Designing a nanobody against ureidoglycolate hydrolase

Target, a bacterial ureidoglycolate hydrolase: MNIYLFLKKGEAKGVLCKSIKVKPLNEDNFKLYGQLIKKPERSPDAEVDTHNWWNNVANLPAEDSIGVGILQVKHRDFTVTKLEQHSRTAEMLVSLKGNSILVVGKESLDNRRIERMEAFYLNSNQIIILNVDILHFVPFPLEDEAIYAVVFRSKTPDDDLEFIEFKEDINLVL

Starting nanobody, numbered sequentially along the chain: QVQLQESGGGLVQAGGSLRLSCAASGNTAGIHIMGWYRQAPGKEREFVAAIDSDGRTAYADSVKGRFTISRDNAKNTVYLQMNSLKPEDTAVYYCASNRRTYWGQGTQVTVSS

All structures and outcomes here are computed, so each verdict reflects a prediction and not an experiment.

1. The first mutant combines A50L and R56N in CDR2 with R99H in CDR3. In the starting binder, A50 grazes target L109, and R56 forms a salt bridge with target E115 while lying near the like charge of K106. Binder R99 hydrogen bonds to target Q85, rests against N111 and D133, and pairs with E107 and E162. The predicted effect on binding is strongly unfavorable. No reliable pose emerges, so the new contacts are unknown. Crowding at position 50 or the lost salt bridges could be responsible. The starting sequence remains the working design.

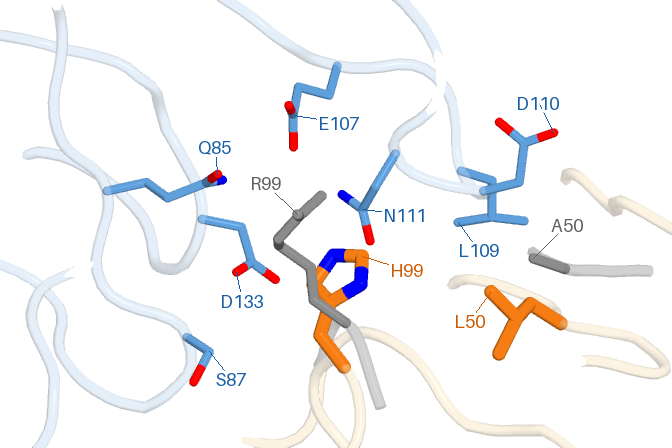
Replacements R99H and A50L near target Q85, E107, L109 and D133, with old side chains gray, new ones orange and target residues blue. Dashes in these pictures mark polar contacts in a single prediction; the text goes by what most predictions agree on, which may be fewer bonds.

2. A50V and D52V place valines at two CDR2 positions facing target L109, which A50 brushes and D52 lies against. Modelled binding shows a large loss relative to the working design, and the complex cannot be placed with confidence. Valine might seem a natural partner for leucine, but its branched side chain may fit poorly here. Neither replacement is kept.

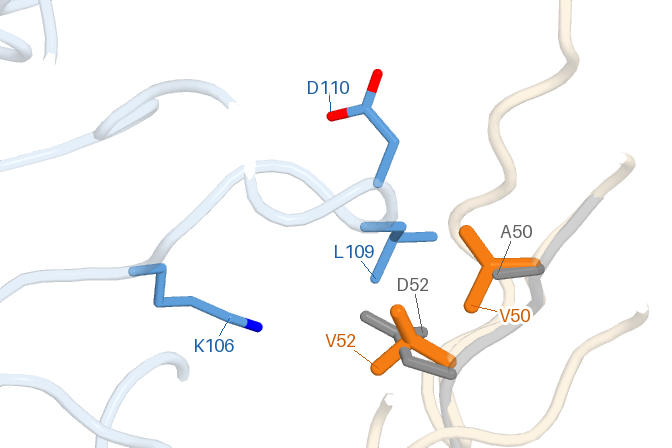
D52V and A50V, overlaid on the earlier pose, with target K106, L109 and D110.

3. D52K reverses the charge beside target L109, while Y102F removes the CDR3 hydroxyl that hydrogen bonds to target E63. The prediction flags a large affinity loss, with no dependable pose. A lysine at 52 could be repelled by nearby target K106, although the two replacements cannot be judged separately. The working design stands.

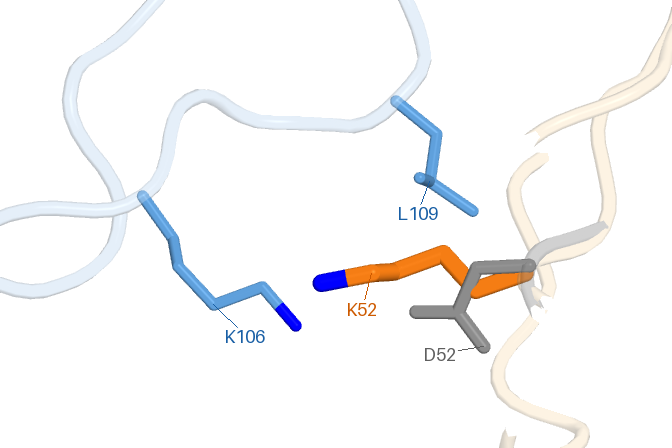
D52K, overlaid on the earlier pose, with target K106 and L109.

4. A50Y enlarges the alanine next to target L109. N98Q lengthens a CDR3 residue that hydrogen bonds to the backbone of target S87 and contacts V132. The pair is computed to be very unfavorable for binding and yields no trustworthy complex. Every larger residue so far at 50 has accompanied a loss, suggesting limited room, and glutamine may overshoot the backbone that asparagine reaches. Both are discarded.

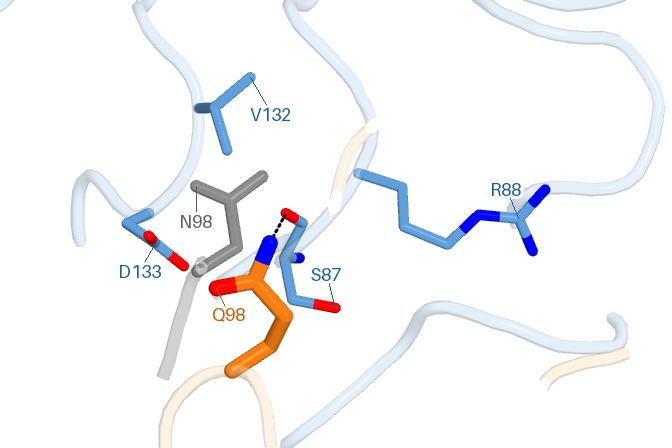
N98Q with target S87, R88, V132 and D133.

5. This mutant carries N27D in CDR1, D52N and T101S in CDR3. Binder N27 lies against target E63, D52 against L109, and T101 hydrogen bonds to S87 while touching R88. Predicted binding falls far below that of the working design, and the pose is uncertain. Although conservative in shape, the replacements put an acid beside E63, neutralize position 52 and remove a methyl group near R88. Any of these might matter, and none is retained.

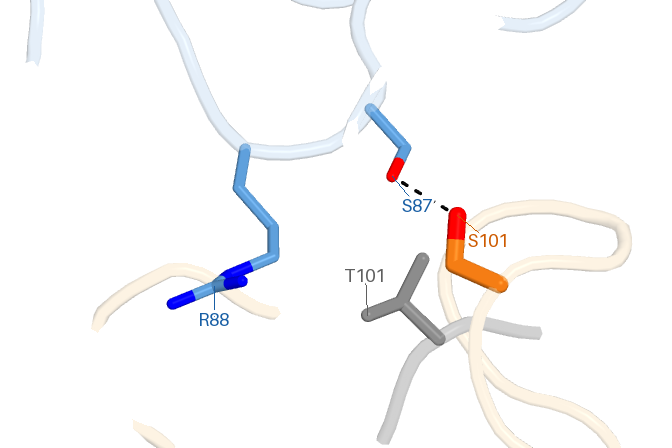
T101S with target S87 and R88.

6. D52N now accompanies R99F and R100D. Binder D52 contacts target L109, R99 bonds with Q85, E107 and E162, and its CDR3 neighbor R100 only skims N111. A large drop in affinity is predicted, again without a credible pose. CDR3 trades positive charge for negative beside an acidic patch, which may be costly, but D52N is also shared with the previous loss. The working design is unchanged.

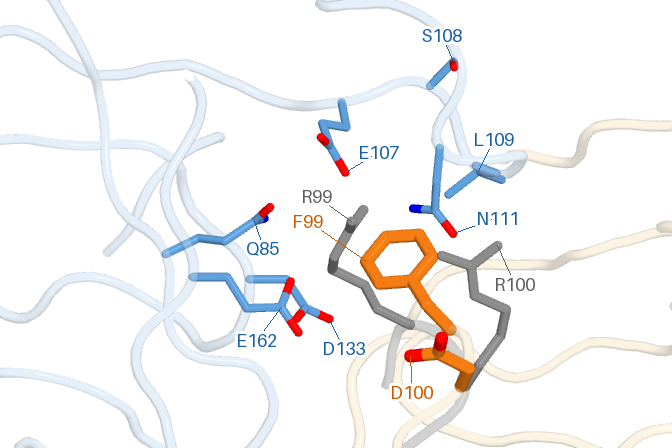
R99F and R100D, overlaid on the earlier pose, with target Q85, E107, N111, D133 and E162.

7. R56H replaces the arginine that pairs with target E115, and Y102Q replaces the tyrosine that bonds to target E63. The modelled effect on binding is unfavorable, and no pose is well supported. Histidine is shorter than arginine and mostly neutral, so it probably cannot sustain the salt bridge, while glutamine gives up an aromatic surface. Neither is adopted.

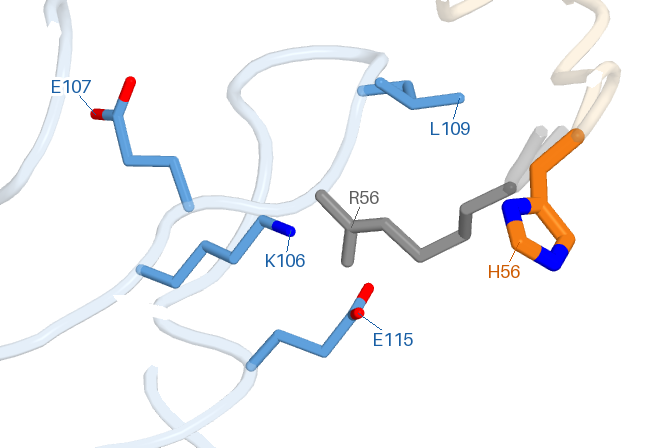
R56H with target K106, E107, L109 and E115.

8. T57I alters a CDR2 residue at the fringe of target L109. R99Y replaces the arginine that engages target Q85, E107 and E162. Computed binding shows a gain over the working design. Binder I57 remains peripheral, but Y99 hydrogen bonds to the backbone of target E107 and lies against E107, L109, N111 and D133. In CDR1, binder H32 gains hydrogen bonds to target D133 and the V132 backbone. A broad ring with a polar tip seems to make up for the lost salt bridges, although a contribution from I57 cannot be excluded. Both replacements enter the working design.

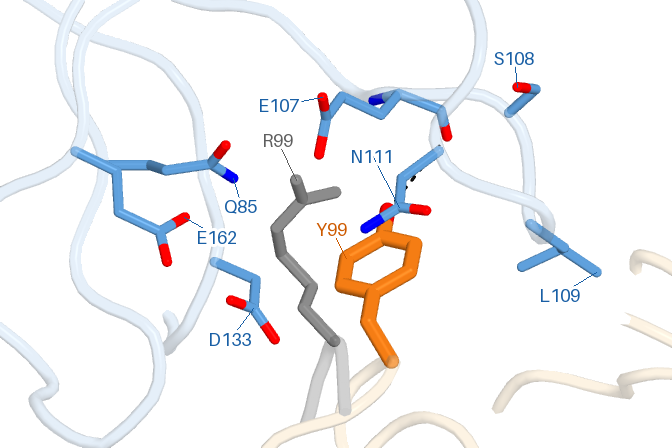
R99Y with target Q85, E107, L109, N111, D133 and E162.

9. G30I adds a side chain in CDR1, where glycine scarcely reaches target V132, and A58S adds a hydroxyl in CDR2 beside target L109. The prediction points to a large affinity gain. Binder I30 settles against target P61 and A62, S58 keeps the L109 contact, and N27 gains a hydrogen bond to the backbone of target E63. The added nonpolar contact at 30 is a plausible cause, though it is not tested apart from S58. Both are carried forward.

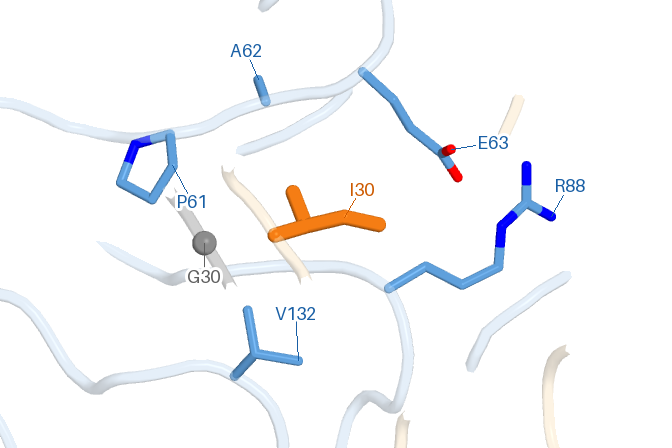
G30I with target P61, A62, E63, R88 and V132.

10. H32Y replaces the histidine bonded to target D133 and the V132 backbone. Y99R restores arginine where tyrosine contacts target L109, N111, D133 and the E107 backbone. The predicted effect on binding is unfavorable. Binder R99 recovers its bonds to target Q85, E107 and E162, but Y32 makes only glancing contacts. Binder N27 also loses its backbone hydrogen bond, and T101 its close fit against target S87. Tyrosine may be too large for position 32, and the restored salt bridges evidently do not offset the losses. The working design keeps H32 and Y99.

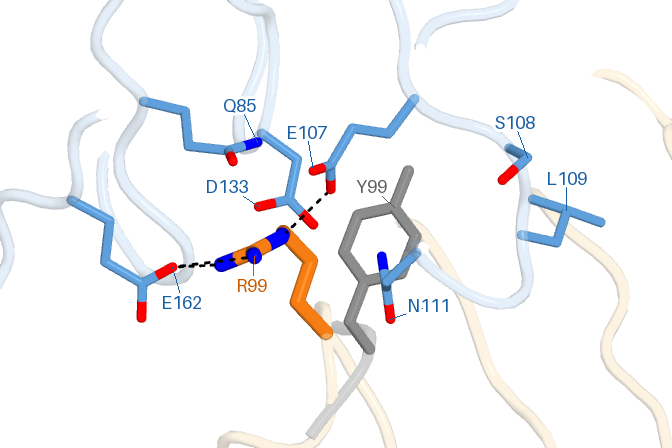
Y99R with target Q85, E107, L109, N111, D133 and E162.

11. H32N and I33S shrink adjacent CDR1 residues, the first bonded to target V132 and D133 and the second resting on L109. Modelled binding is about level with the working design. Binder N32 keeps the hydrogen bond to the V132 backbone, S33 only brushes L109 and D133, and binder D52 gains a salt bridge with target K106. That bridge may compensate, or the lost contacts may be worth little. The mutant is not adopted.

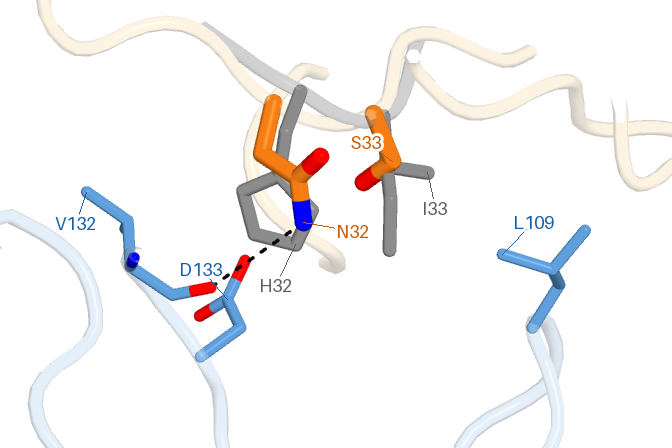
H32N and I33S with target L109, V132 and D133.

12. N27S shortens the residue bonded to the backbone of target E63. R56V removes an arginine that now lies along target K106 and L109, hydrogen bonds to the E107 backbone and pairs with E115. A large affinity loss is expected. Binder S27 still touches E63 but lacks the hydrogen bond, V56 hardly reaches L109, and binder D54 loses its salt bridge with target K106. Together with the asparagine and histidine mutants at 56, this suggests that arginine's reach and charge matter, although N27S may share the cost. Both are rejected.

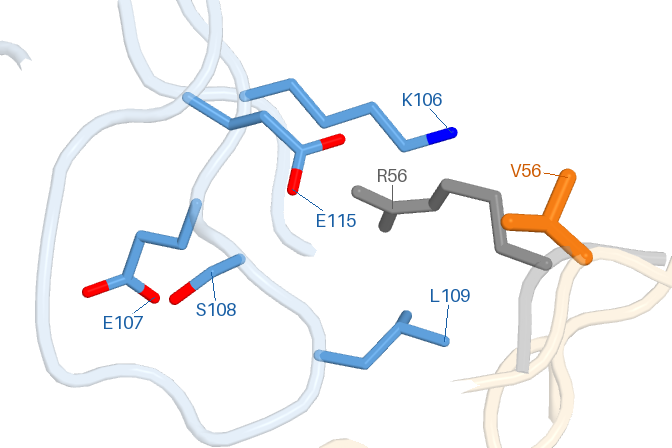
R56V with target K106, E107, L109 and E115.

13. H32N returns, this time with R100T. Binder H32 bonds to target V132 and D133, while R100 sits near the like charge of target R112. The computed effect on binding is roughly neutral. Binder N32 makes only faint contact, T100 has no persistent partner, and Y99 gains contact with target E107. Relief of repulsion may balance the lost bonds, but two neutral results with N32 also suggest that histidine is not essential. The working design stays the same.

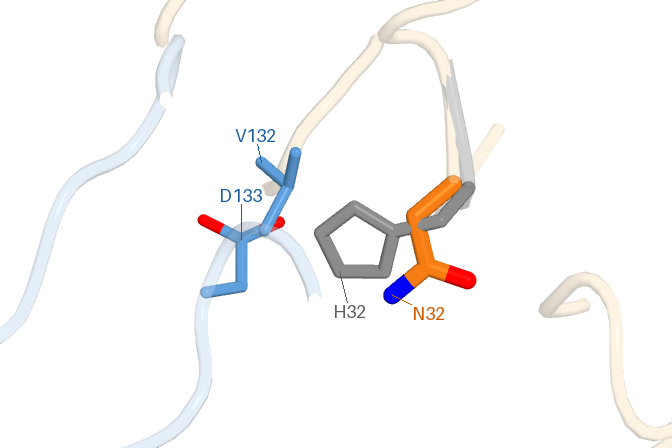
H32N with target V132 and D133.

14. This mutant combines I33S, R100T and Y102F. Binder I33 contacts target L109, R100 lies near target R112, and Y102 hydrogen bonds to target E63 and R88 while resting against R88. Predicted binding improves on the working design. Binder F102 keeps the contact with R88, S33 and T100 only skim L109 and N111 respectively, and Y99 gains contact with E107. Hydrogen bonds disappear not only at 102 but also from binder N27, Y99 and T101, so the contacts do not readily explain the gain. Removing the repulsion at 100 may help, and the result suggests that D52K was the main liability in mutant 3. All three replacements are kept.

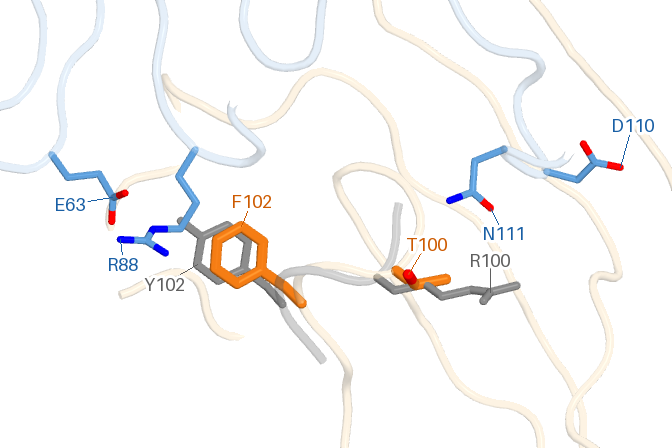
Y102F and R100T with target E63, R88, D110 and N111.

15. N98R and Y99Q change the middle of CDR3, where N98 bonds to the backbone of target S87 and Y99 lies against E107, L109, N111 and D133. The prediction signals a large affinity loss. The pose shifts, with binder R98 forming a salt bridge and Q99 a hydrogen bond to target E107. Binder I30 loses contact with target R88, and H32 with D133. The new polar pairings appear to come at the expense of the wider fit, and neither replacement is retained.

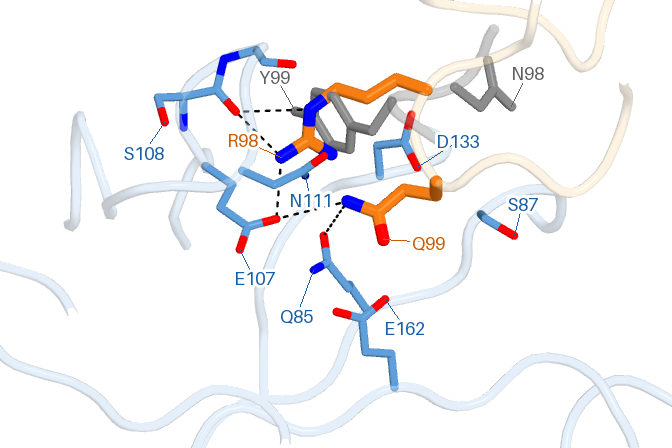
N98R and Y99Q with target S87, E107, L109, N111 and D133.

16. I30L, D52N and S58G alter binder I30, now lying against target E63 and R88, along with D52 and S58, which both touch target L109. The modelled effect on binding is strongly unfavorable, and no reliable pose is found. D52N is a suspect, since every mutant at 52 has fared badly, but altered branching at 30 or added flexibility at 58 could contribute. The working design is unchanged.

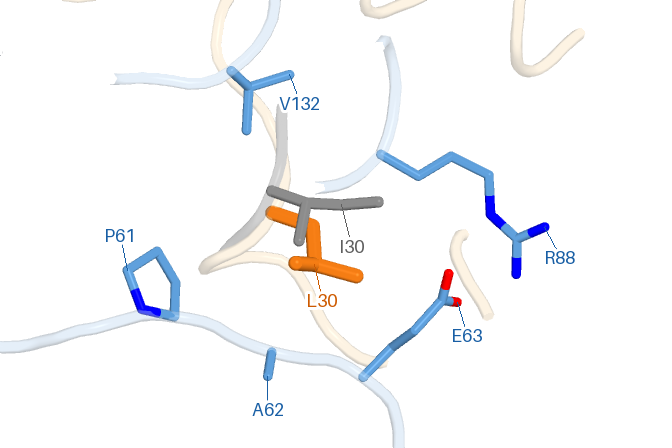
I30L with target P61, A62, E63, R88 and V132.

The best design overall is mutant 14, which carries G30I, I33S, T57I, A58S, R99Y, R100T and Y102F. Its predicted binding is far better than that of the starting nanobody, and its interface is modelled with confidence.

Final sequence: QVQLQESGGGLVQAGGSLRLSCAASGNTAIIHSMGWYRQAPGKEREFVAAIDSDGRISYADSVKGRFTISRDNAKNTVYLQMNSLKPEDTAVYYCASNYTTFWGQGTQVTVSS

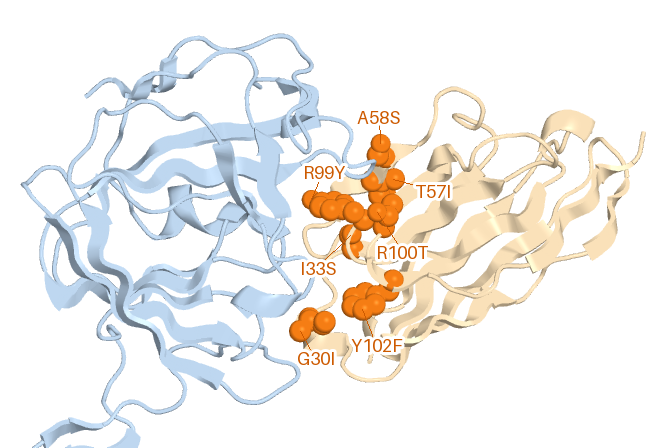
The whole final complex, with the target pale blue, the binder pale orange and side chains that differ from the start as orange spheres.

The predictions favor a binder that surrounds target L109, using framework F47, small residues at 50 and 58, aspartate at 52 and tyrosine at 99. That tyrosine also covers target E107, N111 and D133. Alongside, they favor a long, positive arginine at binder position 56 to reach target E115, with binder D54 paired to target K106. Across target E63, S87 and R88, the preferred binder residues are asparagine at 27, isoleucine at 30, asparagine at 98 for its backbone hydrogen bond, threonine at 101 and an aromatic ring at 102, whose hydroxyl is dispensable. Binder positions 32, 33 and 100 appear more forgiving, accepting modest polar side chains.

Because every mutant carries several replacements, these preferences are inferences. The predictions argue against enlarging binder position 50, replacing D52, shortening R56, lengthening N98, or pursuing extra salt bridges to target E107 at the cost of the surrounding fit.